The binder, an antibody Fv, covered a largely hydrophobic stretch of strands and helices on a DUF4440 domain-containing protein, along with an acidic loop and the C-terminal tail. All structures and binding effects described here were predicted by computation, and none was measured.

Target sequence: MTAATPDVDLFSLELTDDPEVQNDVFLKIFNSGNGAAFDNLYRADAISNLTGGPLTGEARTKGIIELLAKGPTLKSVVKHSYTADDVTLIVVDFELGLPGEDGELVQIKGSCTDVIRRAEDGKWLMAVDRPVADITV

Starting design: VH: QVQLVQSGAEVKKPGASVKVSCKASGYNFTKGAIHWVRQAPGQGLEWMGRIIIKKNKAKYAPRLQDRVTMTRDTSTSTVYMELSSLRSEDTAVYYCAREFQTEIRGFYWGQGTTVTVSS VL: DVVMTQSPLSLPVTLGQPASISCKSSQSFDEIFDIYFMNWFQQRPGQSPRRLIYEAAKRDSGVPDRFSGSGSGTDFTLKISRVEAEDVGVYYCMQYDQTSWTFGQGTRLEIK

The two are predicted to dock like this:
Amino acid sequence: MTAATPDVDLFSLELTDDPEVQNDVFLKIFNSGNGAAFDNLYRADAISNLTGGPLTGEARTKGIIELLAKGPTLKSVVKHSYTADDVTLIVVDFELGLPGEDGELVQIKGSCTDVIRRAEDGKWLMAVDRPVADITV
Amino acid sequence: QVQLVQSGAEVKKPGASVKVSCKASGYNFTKGAIHWVRQAPGQGLEWMGRIIIKKNKAKYAPRLQDRVTMTRDTSTSTVYMELSSLRSEDTAVYYCAREFQTEIRGFYWGQGTTVTVSS
Amino acid sequence: DVVMTQSPLSLPVTLGQPASISCKSSQSFDEIFDIYFMNWFQQRPGQSPRRLIYEAAKRDSGVPDRFSGSGSGTDFTLKISRVEAEDVGVYYCMQYDQTSWTFGQGTRLEIK
């Protein structure tokens, strides 16, 4: 069971074009296990590949909620960040841990490219994500 | 090194039961699950079920769930598979197997236990 | 309900030539962060199976680099770039979720 951090309103956390803040917010909400809060970081029309895909709309939301309900842990390090006006592309190296019912941890490592966009109201939201798992371990 | 060592060959009559053991060593036995897979002569691999060691919880293939029971003994690091109401088509080699999906990646099989069901 | 279908079921190959084995799932399996939980096994005559490929494309420890796996969705392939005499045996695909394993029916590889 993953517990939310009681001192932080997860829905008040926002992405920014600062790649370190973006990464911290992404990780904090992902690791809370709160799929609704995590999905709230996404544009309505966003495309996510975290659980297959490309997924949009209800399928995206369901996939995200189901994934986080498994209680995964995520670590990531920013490798590259590029901002052009209202678009920021961020590349991170990630390590995802998936606990099983038996207490075993499945580890997946790779690189993820995230595209976030600034909306008219000034908020940065996830537009596209695409993880690519390492071919060799 | 991880090892799964199974009990010896069995010859049984139709209607009897067989209980095959699988002793694990070289890792923390209470972590993870052990699976059972059988292979009839000249046939492919058939998954029978698995037991989650810490929870002592088993799940069985639907075709076998009425006849198979899996148990474990943490004091001896041993898993047991019992198949009841044996039929001639249960003649097979029975394997226990363990997959590691963590930092230490690996897939280990026992040596197999031949069970022959004949009248 | 998931069925894993392999083709061909029998694969005679000339030494030194490539071999390719197909595995098709009746249902699309979940993908998590670009990973499919698909294994390939080799079973040499008289031996327990040995895993060759995990996560659809990653070689297990000690597996020669002539073995490779690929695929996504419902279609997966095992390739051997140059078949050697020691490759004789039966090859199985297997799909894994957290609760159960489903094997393909096997492909017998023989040297002709």

Binder residues carry the prefix H: (heavy chain) or L: (light chain), while target residues have none. Numbering is sequential along each chain and follows no antibody scheme.

In the starting design, which served as the first lead, CDR-L1 lay across the hydrophobic surface and CDR-L2 met the tail. The heavy chain engaged the acidic loop at E101 and D102, and H:R98 formed a salt bridge with E104.

The predicted effect of the first variant, T to N at position H:102 with F to M at position L:33, was much weaker binding. In CDR-H3, H:T102 had only grazed E104 and L105, whereas L:F33 in CDR-L1 had nestled among F30, L50, L67, F94, L96 and P131, with a backbone hydrogen bond to L50. The variant could not be placed reliably on the target. Loss of the aromatic ring was a plausible cause, although neither replacement was isolated.

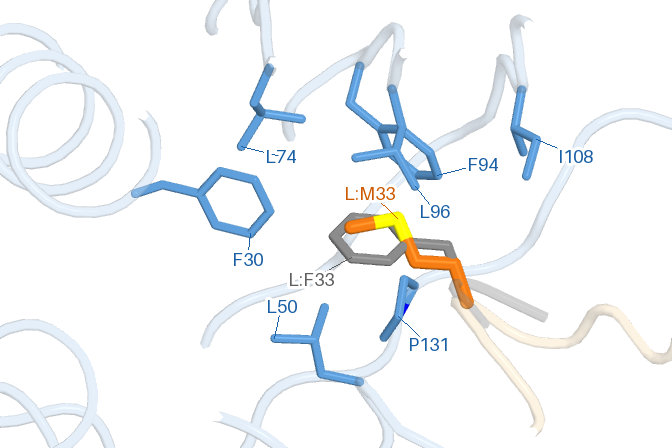
F to M at position L:33 is shown near F30, L50 and F94, with the old side chain gray, the new one orange and target residues blue. Dashes in these pictures mark polar contacts in a single prediction; the discussion ignores those that don't recur across predictions.

Introduced together, G to H at position H:32 and Y to S at position L:54 were a large setback for predicted binding. The backbone of H:G32 in CDR-H1 had hydrogen-bonded to that of D102, while framework residue L:Y54 had brushed V137. No dependable binding mode emerged. Histidine may have crowded the acidic loop, but the serine could also have contributed.

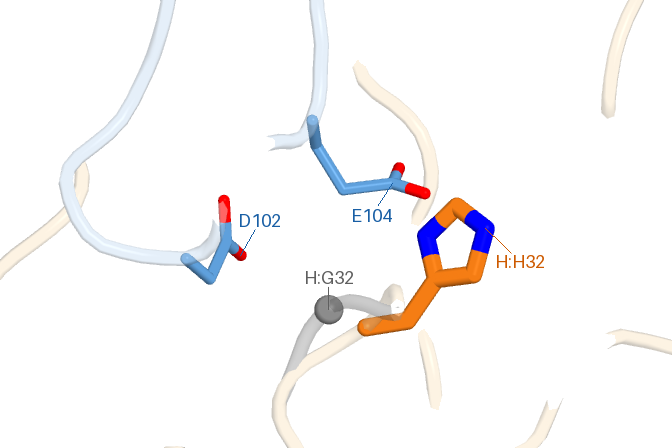
G to H at position H:32 is overlaid on the earlier pose beside D102 and E104.

The variant combining K to W at position H:31 with G to Y at position H:32 was predicted to be a far worse binder. H:K31 had lightly touched D102 and E104, next to the glycine's backbone bond. The new arrangement was uncertain, but two bulky rings perhaps fitted poorly where CDR-H1 approached the target so closely.

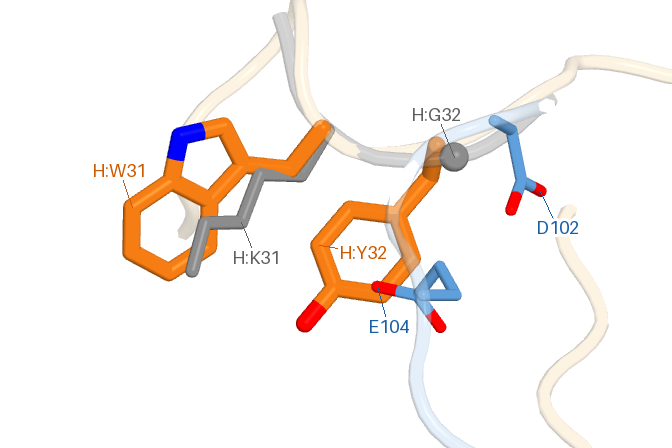
K to W at position H:31 and G to Y at position H:32 are overlaid on the earlier pose near D102 and E104.

The expected effect of E to Q at position H:103 with F to M at position L:33 was much weaker binding. H:E103 in CDR-H3 had made no persistent target contact, and the variant had no well-defined pose. Suspicion again fell on the methionine, though it was still not tested alone.

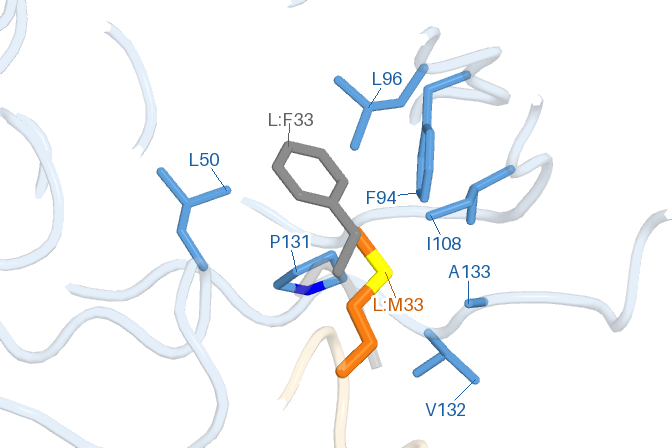
F to M at position L:33 is shown with L50, F94, L96 and P131.

Introduced alone, F to Y at position L:33 was a severe setback for modelled binding. The phenylalanine's extensive packing gave way to an unreliable pose. Since tyrosine adds only a hydroxyl, the hydrophobic pocket seemed intolerant of extra length or polarity.

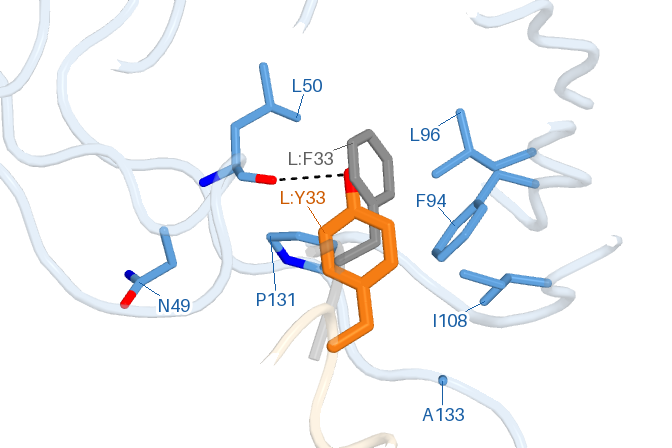
F to Y at position L:33 is shown with N49, L50, F94 and L96.

R to W at position H:105 was expected to make a far worse binder. This CDR-H3 arginine had donated a hydrogen bond to the Q107 backbone, and no trustworthy contacts could be assigned to the tryptophan. A rigid indole may have been unable to reach as the flexible, charged side chain had.

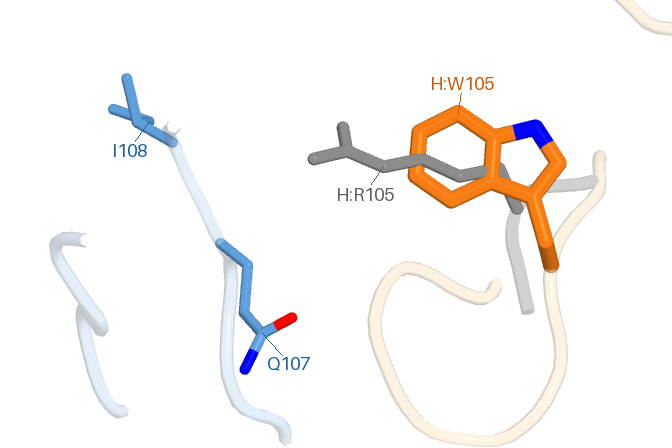
R to W at position H:105 is overlaid on the earlier pose beside Q107 and I108.

The computed result of F to I at position L:37 with K to W at position L:58 was a sharp weakening of binding. L:F37 in CDR-L1 had rested on V106, while L:K58 in CDR-L2 had hydrogen-bonded to the D134 backbone and lain against I135. With the complex poorly defined, disruption at either site could have been responsible.

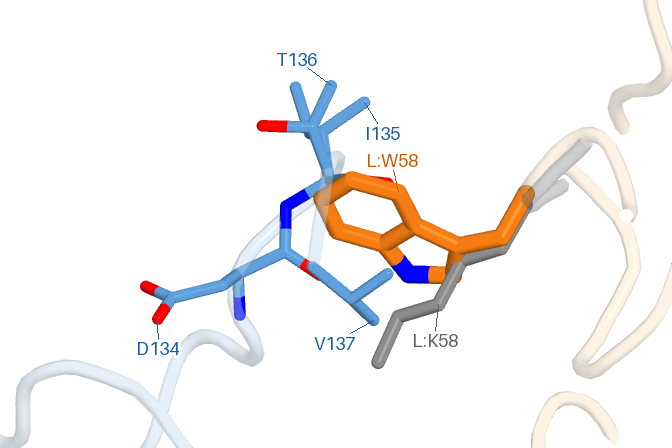
K to W at position L:58 is overlaid on the earlier pose along D134 to V137.

Placed in CDR-L1, D to E at position L:34 was a setback for predicted binding. Aspartate had packed against V132 and A133 and hydrogen-bonded to the A133 backbone. Glutamate instead contacted P131 and formed a salt bridge with R130. Elsewhere, L:Y54 gained a hydrogen bond to T136, but L:F33 lost contact with L67. The new interactions apparently did not compensate for the shorter side chain's fit.

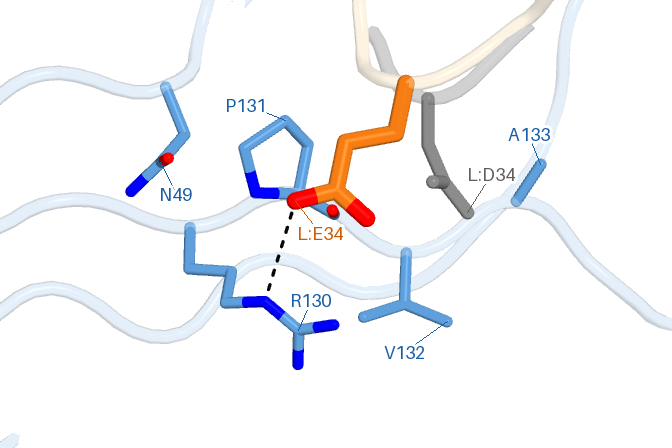
D to E at position L:34 is shown with R130, P131, V132 and A133.

F to L at position L:33 was predicted to give a much poorer binder. No convincing pose replaced the phenylalanine's packing. Because leucine is also nonpolar, the result suggested that the pocket needed the ring's size and flat shape as well as its hydrophobicity.

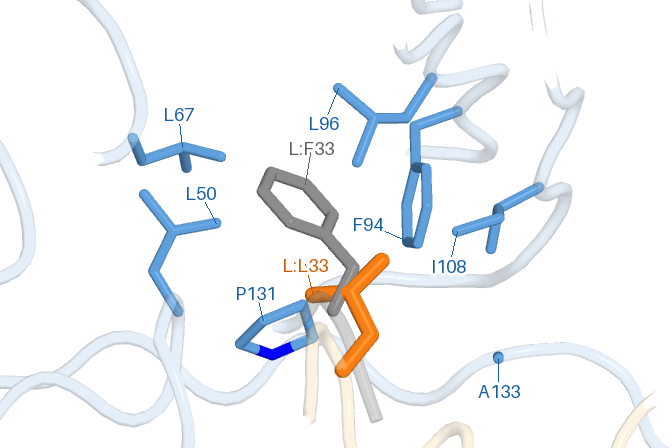
F to L at position L:33 is shown with L50, L67, F94 and L96.

The predicted effect of K to N at position L:58 was stronger binding. Lysine's contacts with D134 and I135 were exchanged for packing against T136 and a hydrogen bond to its backbone, and L:F33 additionally reached L74. The short, neutral amide may have let CDR-L2 settle more comfortably along the tail. This variant became the current lead.

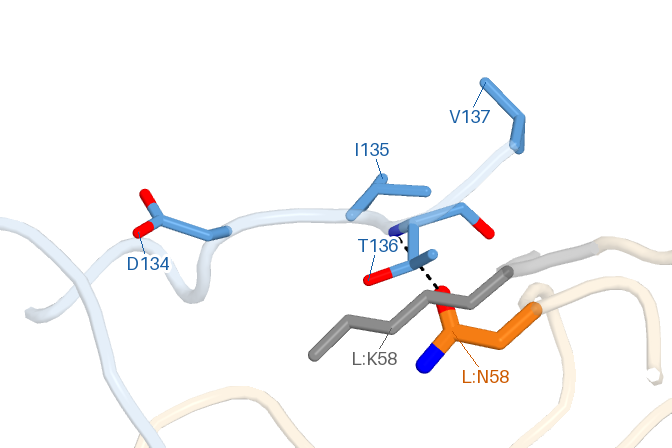
K to N at position L:58 is shown with D134, I135, T136 and V137.

Introduced into that lead, E to V at position L:55 was a major setback for computed binding. The CDR-L2 glutamate had made only glancing contact with V106, and the valine variant could not be positioned with confidence. The contacts did not explain so large a loss.

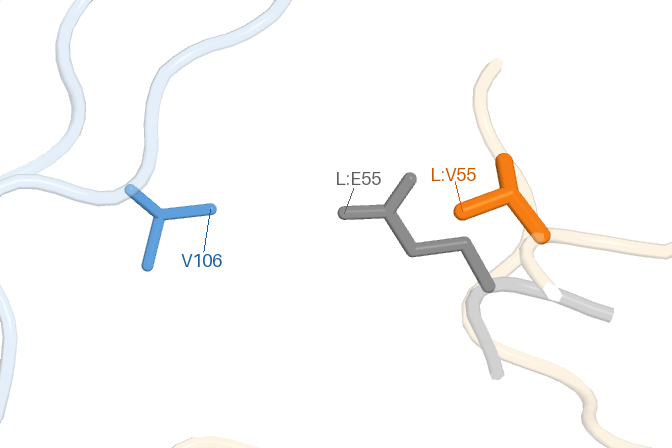
E to V at position L:55 is shown beside V106.

N to D at position L:58 was expected to produce a far worse binder. Asparagine had packed against T136 and bonded to its backbone, whereas aspartate left the pose unresolved. Although similar in size, its side chain cannot donate a hydrogen bond, and its charge may have been repelled by nearby D134.

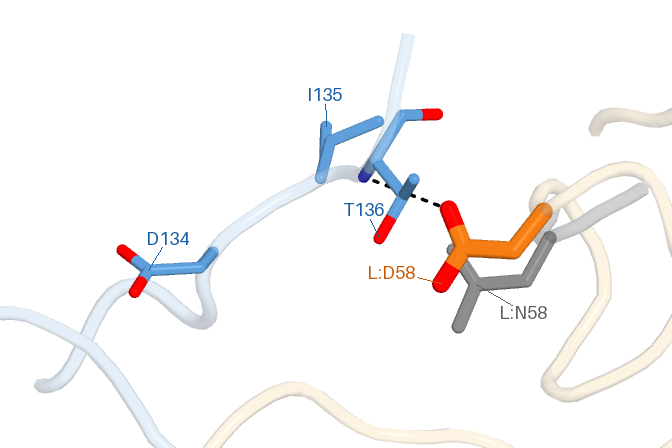
N to D at position L:58 is shown with D134, I135 and T136.

The expected effect of R to K at position H:105 was tighter binding. In the current lead, the arginine only skimmed Q107, and lysine restored the hydrogen bond to its backbone. H:Q101 also gained a backbone-to-backbone bond with Q107, and H:K31 packed against E104. The smaller charged tip plausibly allowed CDR-H3 to align better with this strand. The replacement was carried forward alongside L:N58.

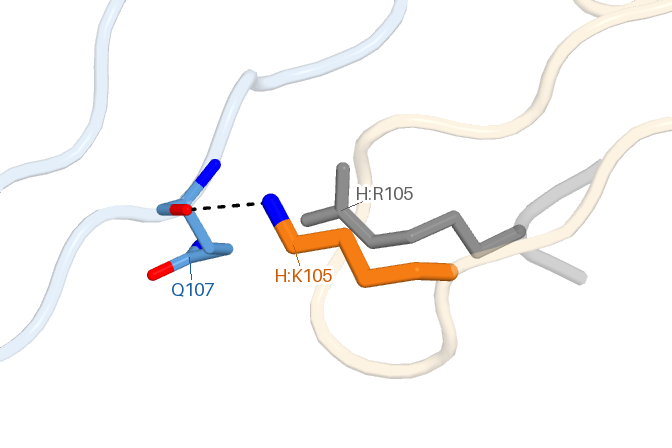
R to K at position H:105 is shown beside Q107.

Introduced into the updated lead, D to E at position L:34 was again a setback for predicted binding. The packing on V132 and A133 and the backbone hydrogen bond were traded for contact with P131, this time without a salt bridge. L:A57 gained contact with I135, but L:F33 once more lost L67, suggesting that the longer side chain disturbed its neighbour's seating.

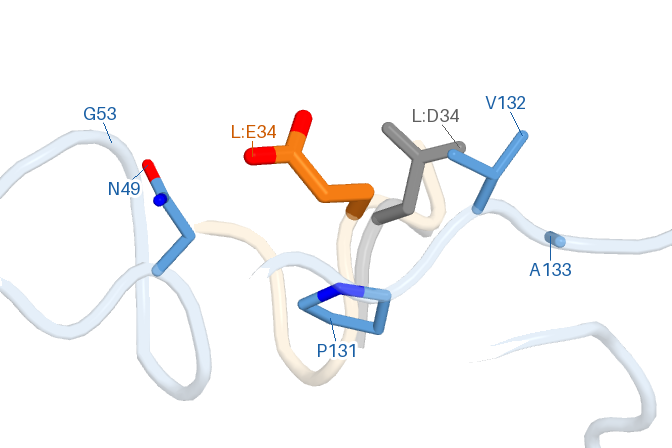
D to E at position L:34 is shown with P131, V132 and A133.

The variant pairing K to Y at position H:105 with F to I at position L:33 was modelled as a much worse binder. It removed both the amine that bonded to Q107 and the ring that filled the pocket, and its placement was uncertain. The loss agreed with earlier results at both positions but could not be divided between them.

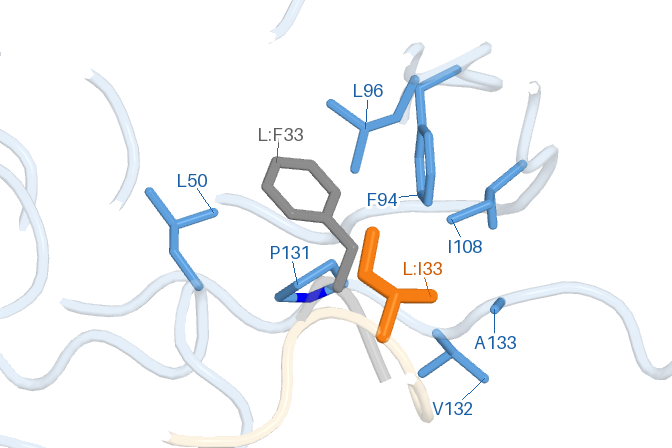
F to I at position L:33 is shown with L50, F94, L96 and I108.

The predicted effect of T to G at position H:102 with I to V at position L:35 was stronger binding. H:T102 had packed against E104 in the current lead, whereas glycine only brushed L105 and Q107, and H:K31 also lost its packing on E104. In CDR-L1, valine kept isoleucine's contact with I108 but not that with A133. These losses did not explain the gain. Smaller residues may have eased strain, but neither could be credited alone. Both were retained.

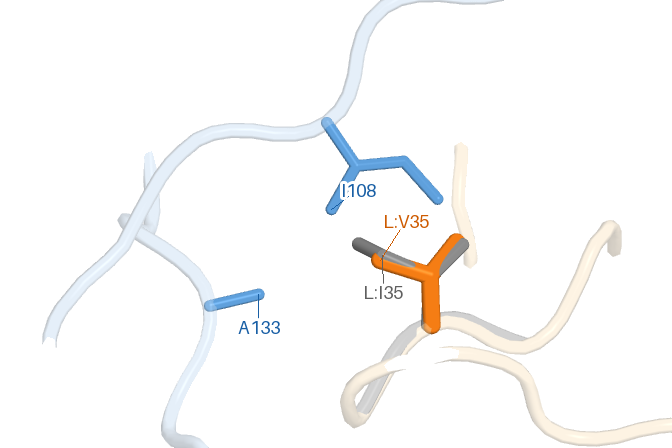
I to V at position L:35 is shown with I108 and A133.

That variant was the best overall, with a confidently modelled interface and far better predicted binding than the start. It carried K to N at position L:58, R to K at position H:105, T to G at position H:102 and I to V at position L:35.

Final design: VH: QVQLVQSGAEVKKPGASVKVSCKASGYNFTKGAIHWVRQAPGQGLEWMGRIIIKKNKAKYAPRLQDRVTMTRDTSTSTVYMELSSLRSEDTAVYYCAREFQGEIKGFYWGQGTTVTVSS VL: DVVMTQSPLSLPVTLGQPASISCKSSQSFDEIFDVYFMNWFQQRPGQSPRRLIYEAANRDSGVPDRFSGSGSGTDFTLKISRVEAEDVGVYYCMQYDQTSWTFGQGTRLEIK

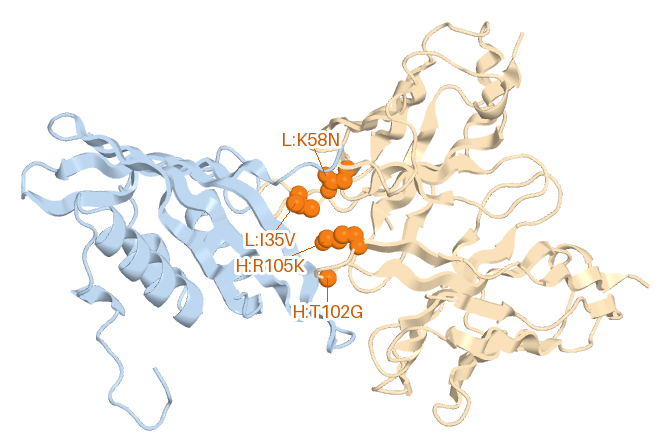
The final complex is shown with the target pale blue, the binder pale orange and side chains that differ from the start as orange spheres.

Taken together, the predictions favored a binder anchored by phenylalanine at L:33, with a short aspartate at L:34 bonding to the A133 backbone. Hydrophobic residues at L:32, L:35 and L:37 covered L98, I108 and V106, respectively. Around this core, target backbone was best met by neutral asparagine at L:58 and flexible lysine at H:105, while glycine at H:102 and valine at L:35 were favored as a pair. The acidic region was held by H:G32 and H:I52, together with the basic H:R50, H:K55 and H:R98, although none was tested individually. The predictions argued against tyrosine or aliphatic residues at L:33, glutamate at L:34, valine at L:55, aspartate at L:58 and tryptophan at H:105. Bulky residues at H:32 also looked unfavorable, on the weaker evidence of paired replacements.